Substitutions in a minibinder against a heme-binding protein

The surface that this binder covers on its target, a heme-binding protein, is built mostly from helices and loops, with exposed nonpolar side chains lying among polar and charged ones. The binder has 94 residues and meets this surface with its first two helices.

Target sequence: MNANTANTSPKTATVLSLTTDGAIALINAARAAAAEIGIEVTIAVTDAGGHLKAFERADHAPFLTADVAIDKAWTAASFGLPTQTWNGIIQNEAVAPLALRPRMVAVGGGYPVVLNGEVIGGIGISGGNAQQDHDACEVALKQLGFELR

Starting binder sequence: GLSGLSGDDLRRRRQAFVNLFVEMFEIYQAMRFDGEADNRRHARRALAYAIRDLPEVDLELIDEARRAVLEIHDDPDLIEEFAALAREVFREVR

Co-folded model of the target and the binder:
Amino acid sequence: MNANTANTSPKTATVLSLTTDGAIALINAARAAAAEIGIEVTIAVTDAGGHLKAFERADHAPFLTADVAIDKAWTAASFGLPTQTWNGIIQNEAVAPLALRPRMVAVGGGYPVVLNGEVIGGIGISGGNAQQDHDACEVALKQLGFELR
Amino acid sequence: GLSGLSGDDLRRRRQAFVNLFVEMFEIYQAMRFDGEADNRRHARRALAYAIRDLPEVDLELIDEARRAVLEIHDDPDLIEEFAALAREVFREVR
């Protein structure tokens, strides 16, 4: 607000980001969604800056799913797009090299956490196939009243 | 105790490997525009982690996982390529 009182562009901005309680609520909702469809997963939730805020790996979720879930959450928070959407975008060979960036995961299971049009974090799920992981993200977000993209 | 895994525990761990294998293939497929060597190197590393994480992996389970990918994706040449990588990595790890 105060940053827009003159003809000068603001030098700072407020960033809305997930709280710990919000991140844990997402973990709990995603665990329940995964259980409903019968997959055992790792769930990662980041804040608006893409930093890990909450994490849970199911006992039978292989270790590799830990990094994949974290990177899916990061990928989704970075661009504000589900990683399934990125999977479609990289089918264009002119765009595909962007997916080669370290940590980019262009398969379903990452989703931005969106409130009032703002990306406030990311959620990532790994342990099912890409569509199952993606669907579990949507169930969790919807349960907590966050926007789907 | 963890000595002597239950039959249910083993079934769940085997299913988790199959699911992970499918997801690793989906990543491999998505990254097919990477230089062939880089994509293969990343896939080999992931497969090595997956196979080491479940000591009970054998060639039958890898073939089961390959069949699971075929049920989901219509890319038989790439699926066979990825399954061949998995068998190669299995022999290196075991």
């Amino acid at each position: 607000m105060n940053a827009n009182t003159a003809n000068t562009s603001p030098k700072t901005a407020t960033v809305l980001s997930l709280t710990t309680d919000g991140a844990i609520a997402l973990i709990n909702a995603a665990r329940a969604a995964a259980a409903e469809i019968g997959i055992e997963v790792t769930i990662a939730v980041t804040d608006a800056g893409g930093h890990l805020k909450a994490f849970e790996r199911a006992d039978h979720a292989p270790f590799l799913t830990a990094d994949v879930a974290i990177d899916k959450a990061w990928t989704a928070a970075s661009f504000g797009l589900p990683t399934q959407t990125w999977n479609g975008i990289i089918q264009n060979e002119a765009v595909a090299p962007l997916a080669l960036r370290p940590r980019m995961v262009a398969v379903g299971g990452g989703y931005p956490v969106v409130l009032n049009g703002e990306v406030i974090g990311g959620i990532g799920i790994s342990g099912g196939n890409a569509q199952q992981d993606h669907d579990a993200c949507e169930v969790a977000l919807k349960q907590l009243g966050f926007e789907l993209r | 105790g963890l000595s002597g895994l239950s039959g249910d525990d083993l079934r769940r761990r085997r299913q988790a490997f199959v699911n992970l294998f499918v997801e690793m293939f989906e990543i491999y497929q998505a990254m097919r525009f990477d230089g062939e060597a880089d994509n293969r190197r990343h896939a080999r590393r992931a497969l090595a982690y997956a196979i080491r994480d479940l000591p009970e992996v054998d060639l039958e389970l890898i073939d089961e996982a390959r069949r699971a990918v075929l049920e989901i994706h219509d890319d038989p040449d790439l699926i066979e390529e990825f399954a061949a990588l998995a068998r190669e990595v299995f022999r290196e790890v075991r």

All structures and outcomes here are computed rather than measured, and real binding may differ. Each candidate carries one substitution and is compared with the parent sequence, the best design up to that point.

Binding to the target under D34A is predicted to be greatly improved. Asp34, in the binder's first helix, rests against target Leu100, and alanine keeps that contact. Removing a charge from beside a nonpolar side chain probably lowers the cost of shedding water. Although binder Asn19 and Met31 lose their contacts, this candidate becomes the parent sequence.

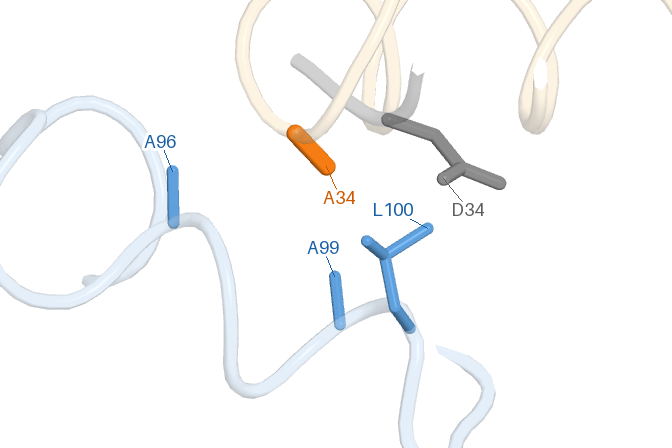
D34A near target Ala96, Ala99 and Leu100, with the old side chain gray, the new one orange and target residues blue. Only one of the repeated predictions is pictured each time, with dashes for its possible hydrogen bonds; the text goes by what most predictions agree on, which may be fewer bonds.

Introducing A16R is expected to lower binding sharply. Ala16, in the first helix, lies against target Pro62. Arginine instead forms a salt bridge with target Glu40 and hydrogen bonds with target His60, while binder Asp9 and Arg12 lose their hold on that histidine. The new polar contacts apparently cannot repay the disruption of a close fit.

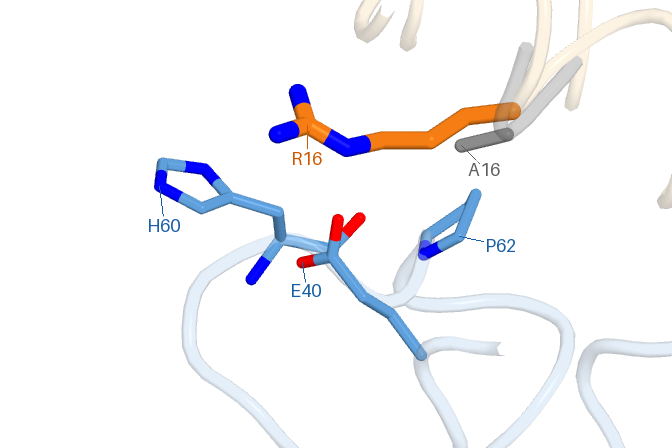
A16R with target Glu40, His60 and Pro62.

The D53R variant is predicted to bind the target far worse. Asp53, in the second helix, touches target Phe63 and hydrogen bonds to its backbone. Arginine's side chain cannot accept a hydrogen bond as a carboxylate does, which may explain the loss, but this candidate cannot be placed reliably on the target.

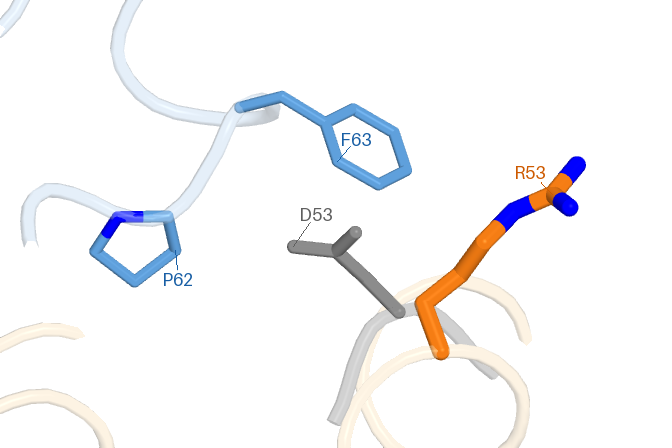
D53R beside target Pro62 and Phe63.

Under R12H, the modelled interface becomes weaker. Both arginine and histidine lean on target His60 from the first helix, so the contacts alone do not explain the result. Arg12 pairs with target Glu40 in the starting design, suggesting that a long, positive side chain suits this neighborhood.

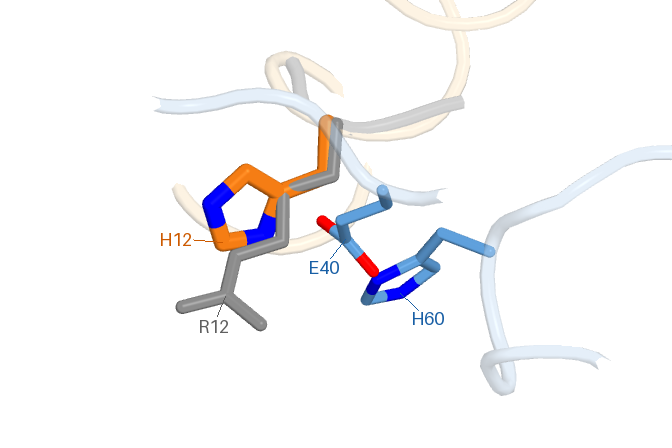
R12H with target Glu40 and His60.

Once A34V is introduced, the predicted interaction with the target weakens. Valine retains alanine's contact with target Leu100 and also reaches target Ala96, so more contact need not mean a better design. Its branched side chain may sit less comfortably in a helix, and Ala34 stays.

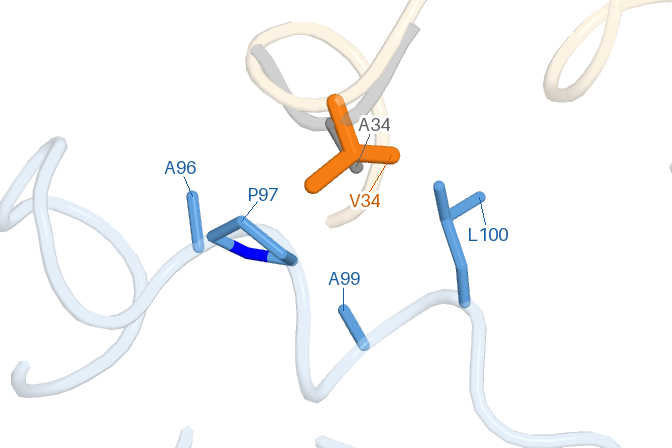
A34V among target Ala96, Pro97, Ala99 and Leu100.

Computed binding under L20K is severely impaired. Leu20, in the first helix, nestles against target Pro62 and Leu64, whereas the lysine candidate has no dependable bound arrangement. The likely cause is the cost of burying a charge against this nonpolar patch.

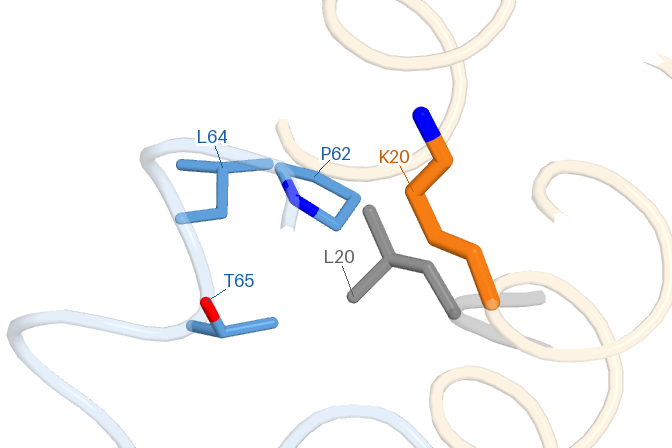
L20K near target Pro62, Leu64 and Thr65.

Introducing D53T is predicted to lower binding greatly. Threonine gives up aspartate's hydrogen bond to the backbone of target Phe63 and finds no lasting contact of its own. Binder Leu54 now meets target Pro62, but binder Asp9 loses its bond to target His60. A small polar side chain seems an inadequate replacement for the carboxylate.

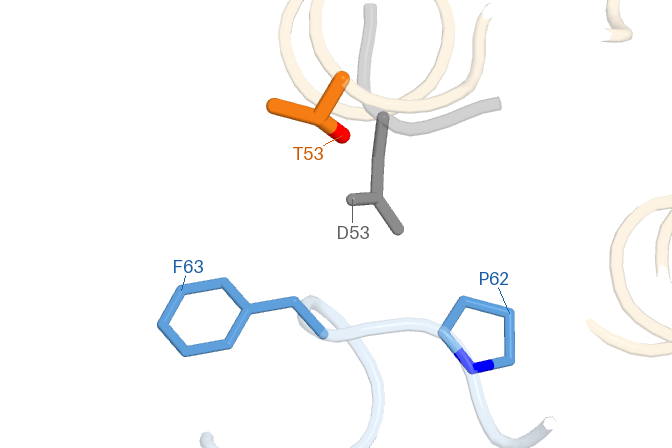
D53T with target Pro62 and Phe63.

The R13T variant is expected to bind the target worse. This first-helix position only grazes target His60 with either side chain, although the hydrogen bond from binder Asp9 to that histidine disappears. The effect may be indirect, through lost charge or threonine's lower preference for helices.

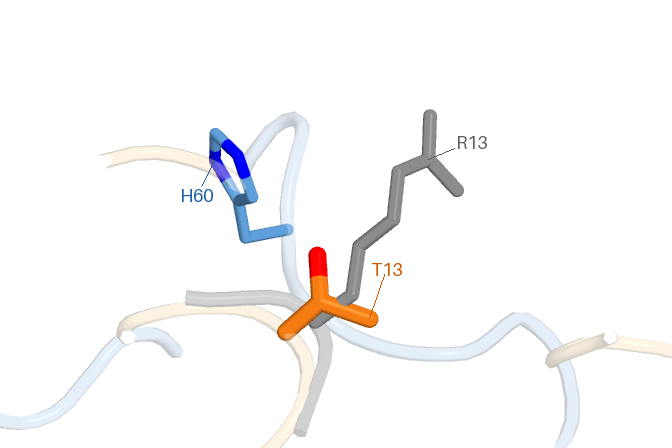
R13T beside target His60.

Under R12F, the predicted interface becomes much weaker. Phenylalanine lies against target His60 as arginine does, and binder Met31 gains contact with target Ala99, but binder Asp9 no longer bonds to the histidine. Together with R12H, this suggests that a ring cannot replace arginine's charge and flexibility.

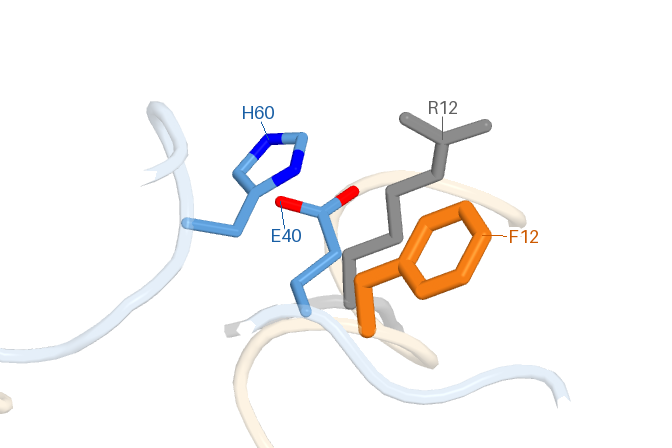
R12F with target Glu40 and His60.

Once D38F is introduced, the modelled interaction weakens. Asp38, in the second helix, touches target Leu100, as does the phenylalanine. Binder Met31 and Phe33 gain contacts nearby, but binder Ala34 parts from that leucine. The bulky ring may displace a neighbor that already fits well.

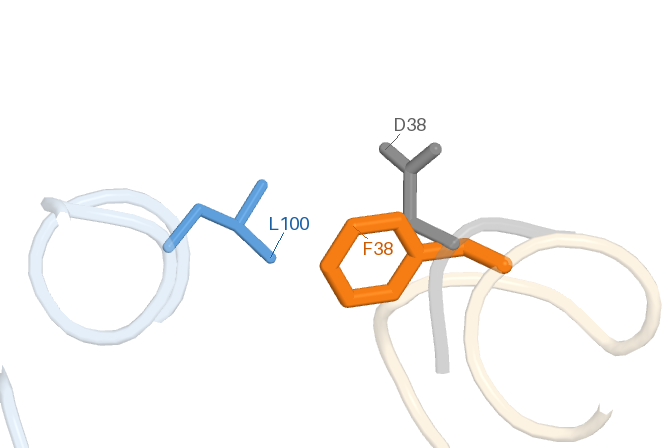
D38F beside target Leu100.

Binding under R13Q is predicted to be impaired. Glutamine, like arginine, only brushes target His60, and the contacts offer no explanation. Because glutamine suits a helix yet shares threonine's outcome, loss of positive charge is the more plausible common cause.

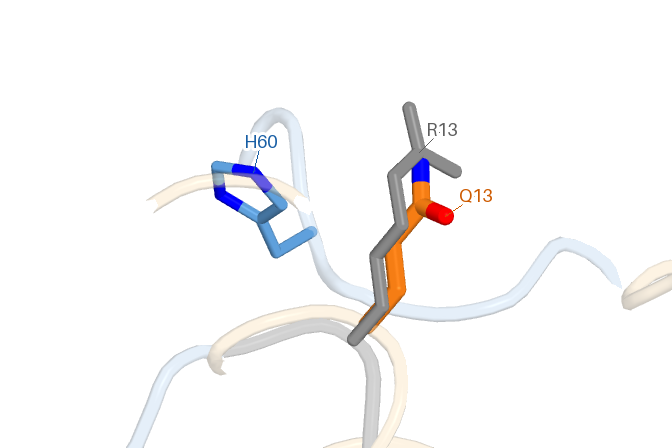
R13Q near target His60.

Introducing Y49E is expected to raise binding to the target. Tyr49, in the second helix, rests on target Phe63, whereas glutamate only skims that residue and target Leu64. Elsewhere, binder Phe33 gains contact with target Glu93. These changes do not clearly account for the gain. Glu49 joins Ala34 in the parent sequence.

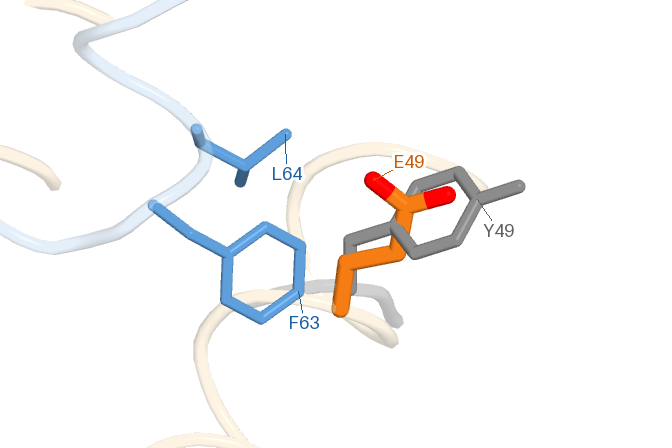
Y49E with target Phe63 and Leu64.

The E23A variant is predicted to bind far worse. From the first helix, Glu23 makes a salt bridge with target Lys72 and a hydrogen bond with target Ser126. Alanine can make neither, and the candidate's position on the target becomes uncertain. Those bonds appear to outweigh any repulsion between the glutamate and nearby target Asp133.

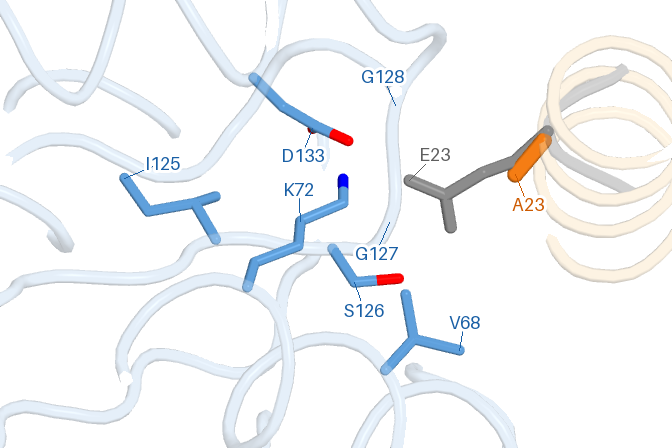
E23A laid onto the parent sequence's pose, with target residues including Lys72, Ser126 and Asp133.

Under A30D, the computed interface becomes much weaker. Ala30, in the first helix, lightly touches target Asn87, Ile90, Ala106 and Val107. Aspartate hydrogen bonds to the asparagine but presses against the nonpolar residues, while binder Asp9 and Phe33 lose contacts. The new bond probably cannot pay for confining a charge in such an oily space.

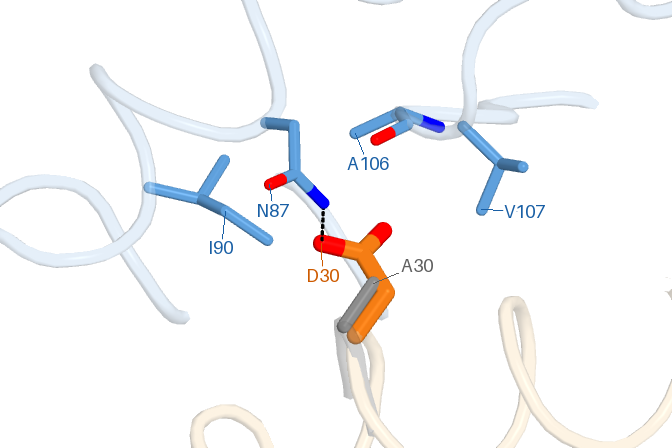
A30D among target Asn87, Ile90, Ala106 and Val107.

Once A46P is introduced, the predicted interaction persists at about the same strength. Ala46, in the second helix, scarcely reaches target Leu64, while proline meets it more fully. Binder Met31 gains contacts, Phe33 changes partners, and Arg32 loses its hydrogen bond to target Gln91. Better packing may be offset by that loss or by helix strain, and the substitution is not kept.

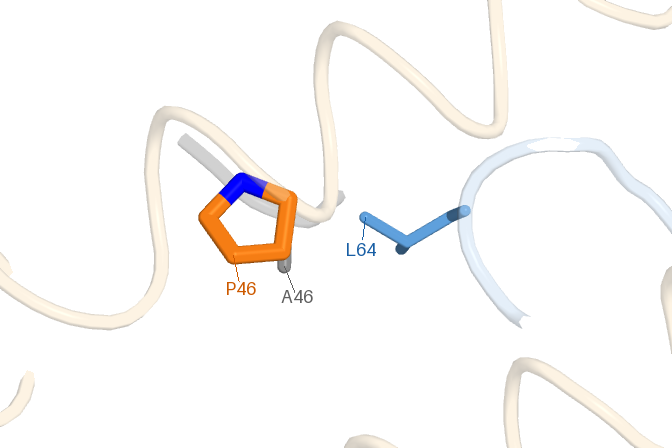
A46P beside target Leu64.

Binding under A46M is predicted to be improved. Methionine closes the gap to target Leu64, plausibly supplying nonpolar contact without proline's cost to the helix. Binder Asp53 also gains contact with target Pro62, although binder Val22 leaves target Asn129 and binder Glu49 approaches the like charge of target Asp67. Met46 enters the parent sequence.

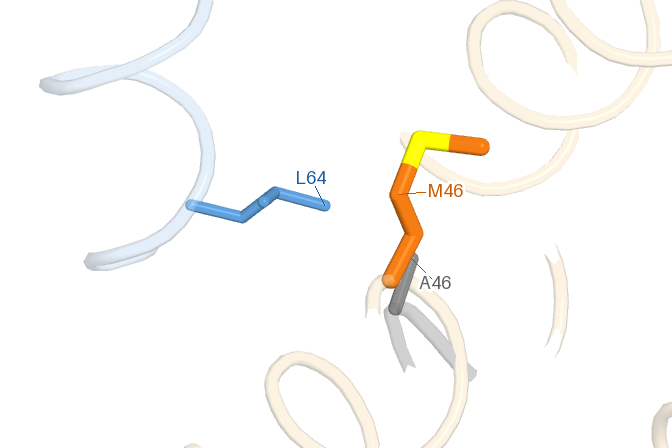
A46M beside target Leu64.

Introducing D53R into this parent sequence is expected to lower binding. Here arginine can be placed, and it touches target Phe63, but aspartate's backbone hydrogen bond and its contact with target Pro62 are gone. Binder Asp9 also releases target His60. The penalty is smaller than in the earlier background, yet it again points to a need for the carboxylate.

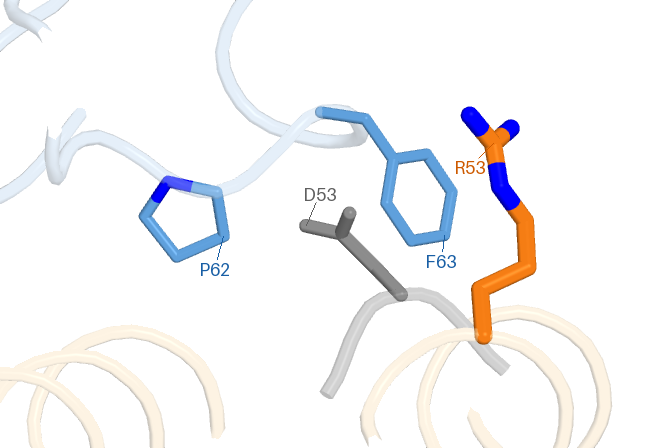
D53R with target Pro62 and Phe63.

The best design of the series is D34A/A46M/Y49E, which has a confidently modelled interface and is predicted to bind far better than the start.

Final binder sequence: GLSGLSGDDLRRRRQAFVNLFVEMFEIYQAMRFAGEADNRRHARRMLAEAIRDLPEVDLELIDEARRAVLEIHDDPDLIEEFAALAREVFREVR

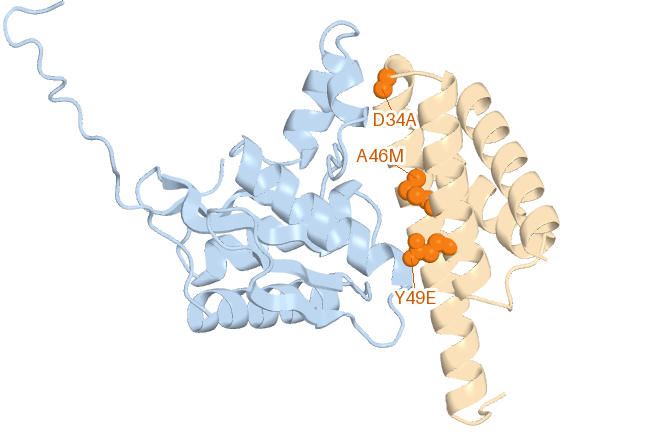
The whole final complex, with the target pale blue, the binder pale orange and the side chains that differ from the start as orange spheres.

Against this target, the predictions favor acidic anchors flanking a nonpolar center. Binder Glu23 engages target Lys72 and Ser126, and binder Asp53 bonds to the backbone of target Phe63. Between them, target Pro62 and Leu64 are best covered by a small alanine at binder position 16, leucine at 20 and a long, flexible methionine at 46. Elsewhere on the binder, the predictions prefer alanine at 30 and 34, arginine at 12 and 13 and, for less evident reasons, glutamate over tyrosine at 49. They disfavor replacing either anchor, introducing charge at positions 16, 20 or 30, and crowding target Leu100 with larger side chains, even when doing so adds contacts.